A tryptophan near the N-terminus is the most distinctive residue of this site on the YbaB/EbfC DNA-binding family protein from Actinokineospora auranticolor. Its broad aromatic ring projects from a helix that also carries a tyrosine and several charged side chains.

Target sequence: MERQIDEWATQVRAKAETYQRLNTEMDSITGTGEAAGGDVRVTVNRAGVVTALELPEQLSGMRGPTLSGEIMRAIQRAQATLGDKVVGLMRERVPEDTASIATTADAYARQFPDVDGESDTPATPTPKPPTTTDDLDSFDANAFRTVFDNPDQF

Starting 94-residue minibinder: SGNAFFFILPVLQILAQVIQQFKSGKLDKKSQEKAIKEFIKIAEDNGYPEVAKKLRKIAKKRPSPKELIKELIKVFSKVKDFGDPFKDLAKQLQ

Backbone model:
Amino acid sequence: MERQIDEWATQVRAKAETYQRLNTEMDSITGTGEAAGGDVRVTVNRAGVVTALELPEQLSGMRGPTLSGEIMRAIQRAQATLGDKVVGLMRERVPEDTASIATTADAYARQFPDVDGESDTPATPTPKPPTTTDDLDSFDANAFRTVFDNPDQF
Amino acid sequence: SGNAFFFILPVLQILAQVIQQFKSGKLDKKSQEKAIKEFIKIAEDNGYPEVAKKLRKIAKKRPSPKELIKELIKVFSKVKDFGDPFKDLAKQLQ
């Protein structure tokens, strides 16, 4: 009886330590994305939060709405790189937790979809950004809101 | 459904605290209620309302400290999205 409690404590603590180490390693995961022919570069952290936006010293003749669209596309591309990195690390550290890995992969794919695979014009941004509520609203808009907290500020 | 990773770690950490409190004879009714409230909050914050419902049922049963730990391990092991870390523990309950 006391041996059973000690065994529970040992197993739970060991698993908690494994997930704590995994969480620490995941904190260094970043995603990068580019748009506008490489002129726009975005870096996001593991949660999909933008941590860097890089623009060239001279930004040629791009209109504001076009630049805004290119920035949003770079953000989406950066975010779309996160899922494979997170899942890869989980497979390395907790390969036995297959359901948890699969659920995490689905969550990243839903929150940070790869919109380039759905577009036929990868070199040109759409004239209407992917924030239209009809196409993204039931799924991708919710994922985007989770990343930015308050999409209404935009 | 929610993000399983952000649910698993805090659940494991609180469960470790509960088991340590039980081993030291400090898992009284107040501590049990606090732990269950924390589990319910984590479940609701991470999109697992069915887990929160099961946790409320456990609280209504008023289990002994040892039965509480067994019931918690069973609940977490049966969650499709993140039960894998708890399945070996759940086998030891039988």

Every structure and outcome here is computed, so each verdict reflects a modelled interface rather than an assay.

The binder's helix 1 lies along the target's helix from Ile5 to Met26. Its helices 4 and 5 meet the target's Trp8, and the loop between them reaches the target's Asp97 to Thr103. All mutations are in the binder, and each candidate is compared with the running best, initially the starting design.

## Candidate 1

F6L+A16R sharply reduces predicted binding. In the starting helix 1, Phe6 rests against the target's Arg46, and Ala16 grazes the target's Val12. Leucine gives up an aromatic face suited to arginine, while the new arginine adds bulk and charge beside a nonpolar residue. Either could matter, but the model cannot place this candidate reliably.

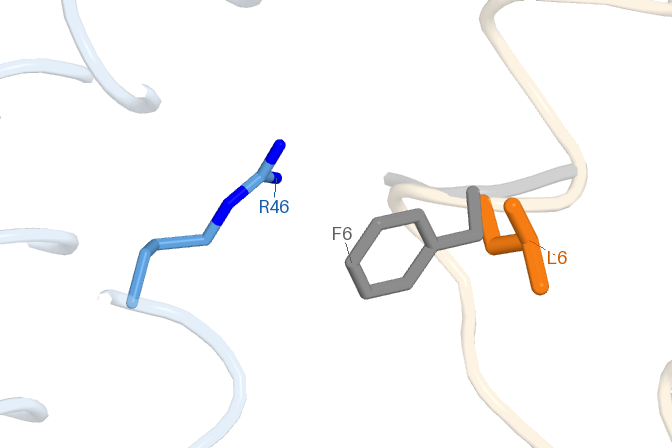
F6L overlaid on the earlier pose near Arg46, with the old side chain gray, the new one orange and target residues blue. Each close-up shows one of several predicted models, with close polar atoms joined by dashes; only those that persist from model to model count as bonds in the text.

## Candidate 2

Q13L+D81A+P85Q+L93F comes out far behind in the prediction. The mutations remove polar side chains from Gln13, which hydrogen-bonds to the target's Gln20, and Asp81, which sits against the target's Ser100 and Thr103. They also replace Pro85, beside the target's Tyr19, and enlarge Leu93, beside its Trp8. Without a dependable pose, the cause is unresolved.

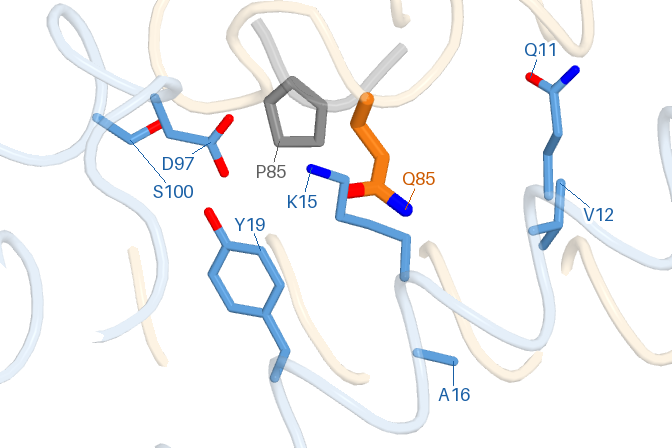
P85Q overlaid on the earlier pose, near the target's Lys15, Tyr19 and Asp97.

## Candidate 3

With F5N+Q92H, predicted binding is essentially unchanged. The binder's Phe5 covers the target's Tyr19, Leu22, Asn23 and Met26, whereas asparagine reaches only Asn23 and hydrogen-bonds to it. In helix 5, His92 preserves a hydrogen bond to the target's Gln11. The pose shifts, suggesting that rearrangement can offset the missing ring. Neither mutation is kept.

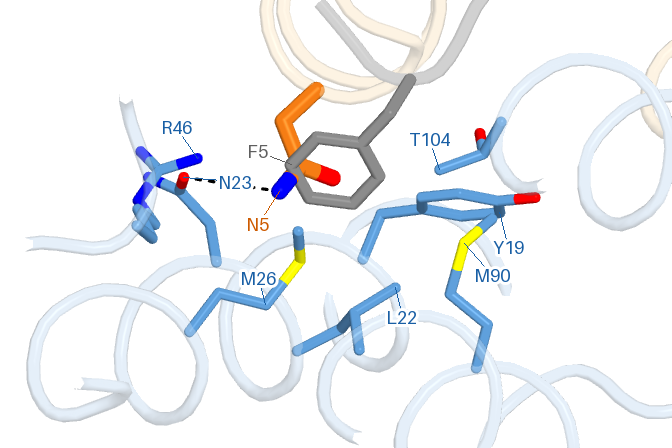
F5N among the target's Tyr19, Leu22, Asn23 and Met26.

## Candidate 4

Predicted affinity falls with S1A+I19L+K23H. Position 1 makes no lasting contact either way, and Leu19 meets the same target residues as isoleucine: Trp8, Ala9 and Val12. His23, however, trades lysine's salt bridge with the target's Asp6 for a hydrogen bond and leaves the target's Ile5. The lost charge pairing is a plausible cause, although loop hydrogen bonds also disappear.

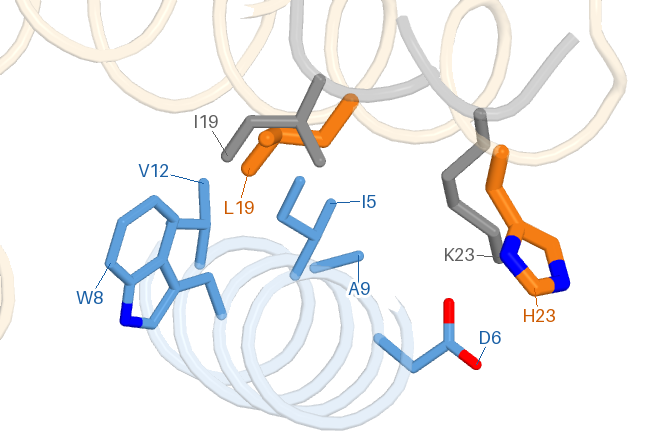
I19L and K23H beside the target's Ile5, Asp6, Trp8, Ala9 and Val12.

## Candidate 5

F5E+F22L+L89A is computed to be strongly unfavorable. It puts a charge where Phe5 meets a largely nonpolar patch, and shrinks both Phe22, against the target's Ile5, and Leu89, against the target's Trp8, Gln11 and Val12. The combined loss of hydrophobic surface may be responsible, but the predicted arrangement is too uncertain to tell.

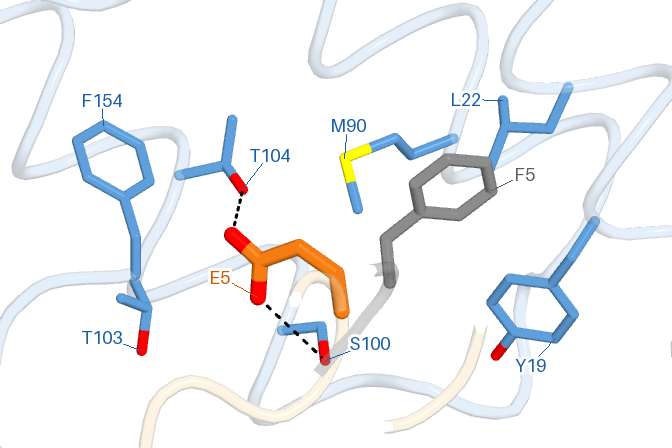
F5E with the target's Tyr19, Leu22 and Met90.

## Candidate 6

A4M+L9F+L89Y+Q92L lowers predicted affinity steeply. Larger side chains replace Ala4, next to the target's Thr103, Leu9, along the target's Tyr19, Gln20 and Asn23, and Leu89, beside its Trp8. Leu92 cannot form glutamine's side-chain hydrogen bond. Crowding is possible, though no trustworthy pose emerges to show it.

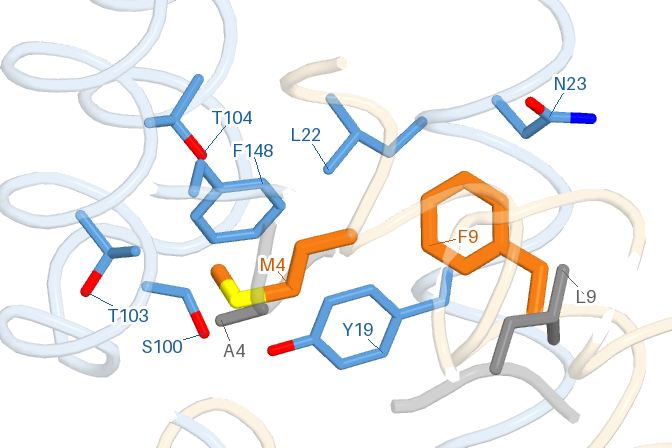
L9F and A4M near the target's Tyr19, Asn23 and Thr103.

## Candidate 7

K80E+Q92K leaves predicted binding about level. Loop position 80 only brushes the target's Ala99 with either charge. Lys92 gives up hydrogen bonds to the target's Gln4 and Gln11 as the pose shifts, suggesting that those bonds are dispensable. The starting design remains the running best.

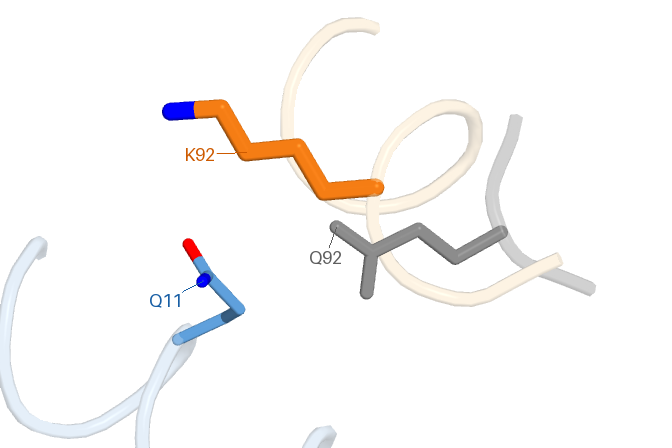
Q92K beside the target's Gln11, with the old binder overlaid on the new pose.

## Candidate 8

For F5L+L12F+L15R+D81S, predicted binding is greatly reduced. The binder's Leu12 fits against the target's Lys15, Ala16 and Tyr19, and its Leu15 against the target's Val12. Adding bulk and charge here may disrupt the pairing of the helices. Phe5 and Asp81 also become smaller, however, and the model finds no convincing arrangement that would separate these effects.

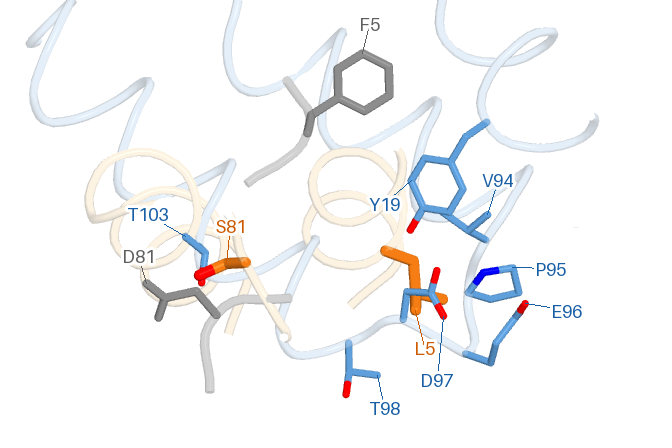
F5L and D81S overlaid on the earlier pose, near the target's Tyr19, Asp97 and Thr103.

## Candidate 9

D81L+D84Y+L89Y+Q92L comes out behind in the prediction. Leu81 loses contact with the target, and Tyr84 leans on the target's Glu96 in place of aspartate's hydrogen bonds to the backbone of Thr98 and Ala99. Tyr89 retains only the target's Trp8, while Leu92 skims its Gln4. In the shifted pose, the added hydrophobic surface apparently fails to replace the polar contacts.

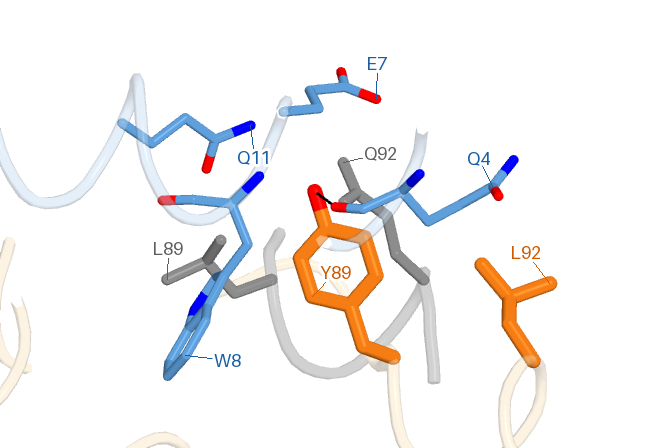
L89Y and Q92L near the target's Gln4, Trp8 and Gln11, with the old binder overlaid on the new pose.

## Candidate 10

Predicted affinity rises with S1A+I8K+L89A+L93V. In helix 1, Lys8 keeps isoleucine's contact with the target's Tyr19 and adds a salt bridge to the target's Asp97. Lysine suits this spot because its carbon chain can lie against the ring while its amine reaches the acid. The smaller Ala89 and Val93 still touch the target's Trp8, and Ala1 is peripheral. Elsewhere, the binder's Phe5 gains the target's Met90. The salt bridge is an attractive explanation, but it is not tested alone. All four mutations enter the running best.

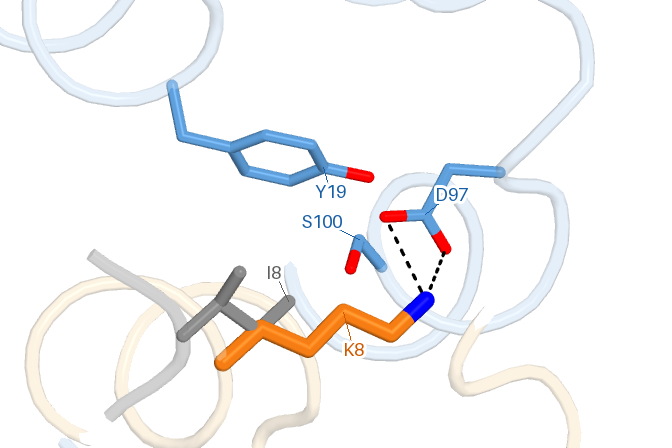
I8K with the target's Tyr19, Asp97 and Ser100.

## Candidate 11

A1S+G2N improves predicted binding. Restored Ser1 lies at the edge of the target's Arg110, and Asn2, like the glycine before it, only grazes the target's Thr103. These faint contacts do not explain the gain. Both mutations are carried forward.

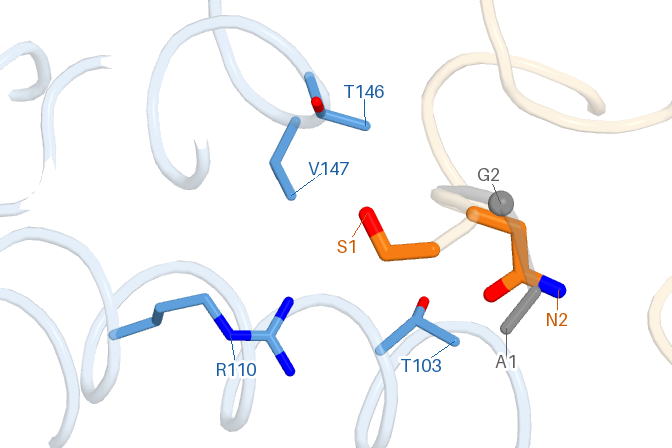
A1S and G2N near the target's Thr103 and Arg110, with the old binder overlaid on the new pose.

## Candidate 12

A4Y+F6K+V93F brings a large fall in predicted affinity. Ala4 sits close to the target's Ala99 and Ser100, with a backbone hydrogen bond to Thr103. Tyrosine loses that bond and extends to the target's Tyr19 and Met90. Lys6 leaves the target's Arg46, which shares its charge, and Phe93 picks up the target's Gln4. The pose shifts and the binder's Phe5 loses Met90, consistent with the new tyrosine displacing its neighbor.

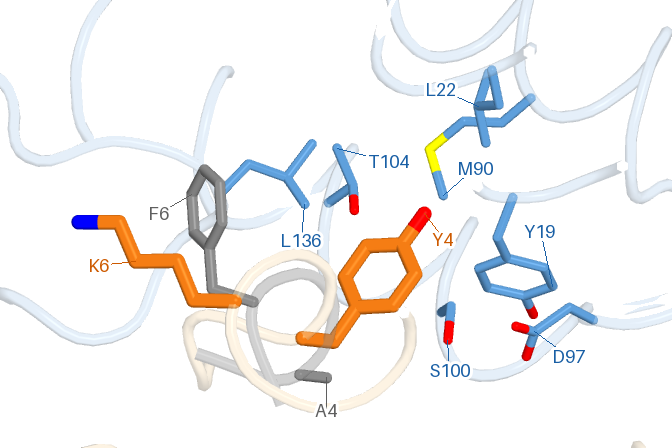
A4Y and F6K near the target's Tyr19, Met90 and Ser100, with the old binder overlaid on the new pose.

## Candidate 13

P10Q+A16V+V93L is computed to be favorable. The binder's Val16 settles against the target's Arg13, which alanine hardly reaches, plausibly filling a small gap. Positions 10 and 93 have no persistent target contact before or after, although removing a proline may make helix 1 more regular. The pose shifts, and the binder's Ile19 gains contact with the target's Trp8 and Val12. The three mutations join the running best and share the credit.

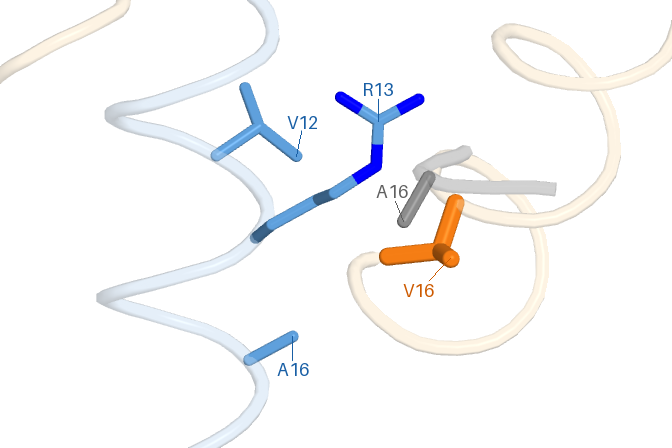
A16V beside the target's Val12, Arg13 and Ala16.

## Candidate 14

Predicted binding is reduced by I19V+K23H+F82L. The shorter Val19 no longer reaches the target's Val12, and loop residue Leu82 loses phenylalanine's contacts with the target's Lys15. His23 again replaces the salt bridge to the target's Asp6 with a hydrogen bond, while removing a positive charge near the target's Arg13. Both candidates containing K23H fall behind, which suggests that the salt bridge matters without isolating it.

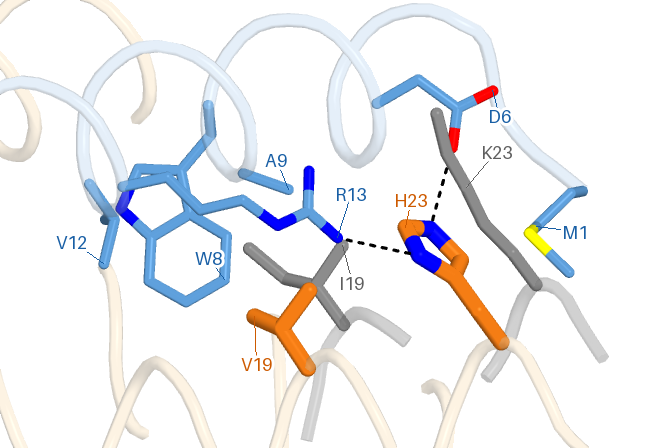
I19V and K23H near the target's Asp6, Trp8, Val12 and Arg13.

## Candidate 15

L9N+L12M+F22R+P85A finishes far behind in the prediction. Asn9 keeps the target's Tyr19 but loses Gln20 and Asn23, and Met12 exchanges the target's Lys15 for Val12. Arg22 leaves the target's Ile5 to pair with Glu2, while Ala85 retains only a backbone hydrogen bond to the target's Trp8. The pose shifts and the binder's Lys23 loses its salt bridge. The new charge pair apparently cannot make up for these losses.

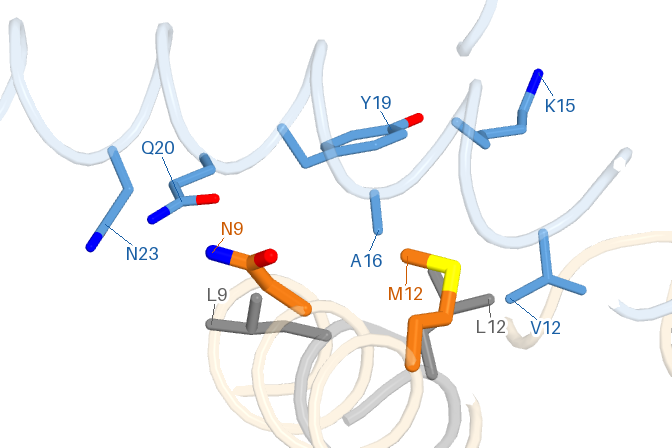
L12M and L9N along the target's Val12, Ala16, Tyr19, Gln20 and Asn23.

## The final design

Candidate 13 is the overall best, with a confidently modelled interface and predicted binding far better than the start. Its net mutations are G2N+I8K+P10Q+A16V+L89A.

Final sequence: SNNAFFFKLQVLQILVQVIQQFKSGKLDKKSQEKAIKEFIKIAEDNGYPEVAKKLRKIAKKRPSPKELIKELIKVFSKVKDFGDPFKDAAKQLQ

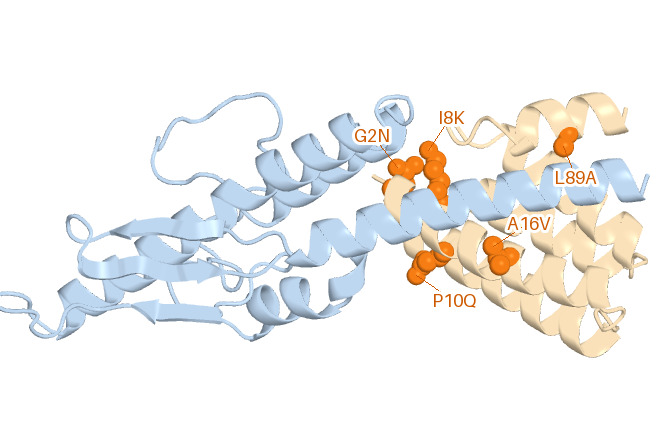
The final complex, with the target pale blue, the binder pale orange and side chains that differ from the start as orange spheres.

The predictions favor a mostly nonpolar stripe on the binder's helix 1, although no position is varied alone. Leu9 and Leu12 lie against the target's Tyr19, while Leu15 and Ile19 cover its Trp8 and Val12. Val16 meets the target's Arg13, and Phe22 its Ile5. The binder's Ile69, Ile73, Pro85, Phe86 and Ala89 further enclose the tryptophan.

Around this stripe, the predictions favor lysines at binder positions 8 and 23, opposite the target's Asp97 and Asp6. They also favor retaining a small residue at 4, and Asp81, Phe82 and Asp84 in the loop. Binder positions 80 and 92 appear more tolerant, and position 5 accepts asparagine in one combination.

The changes to avoid are those that recur in, or accompany, poorer predictions: bulk at binder positions 4 and 89, arginine at 15, 16 or 22, histidine at 23, and replacement of Leu9, Leu12 or the loop aspartates.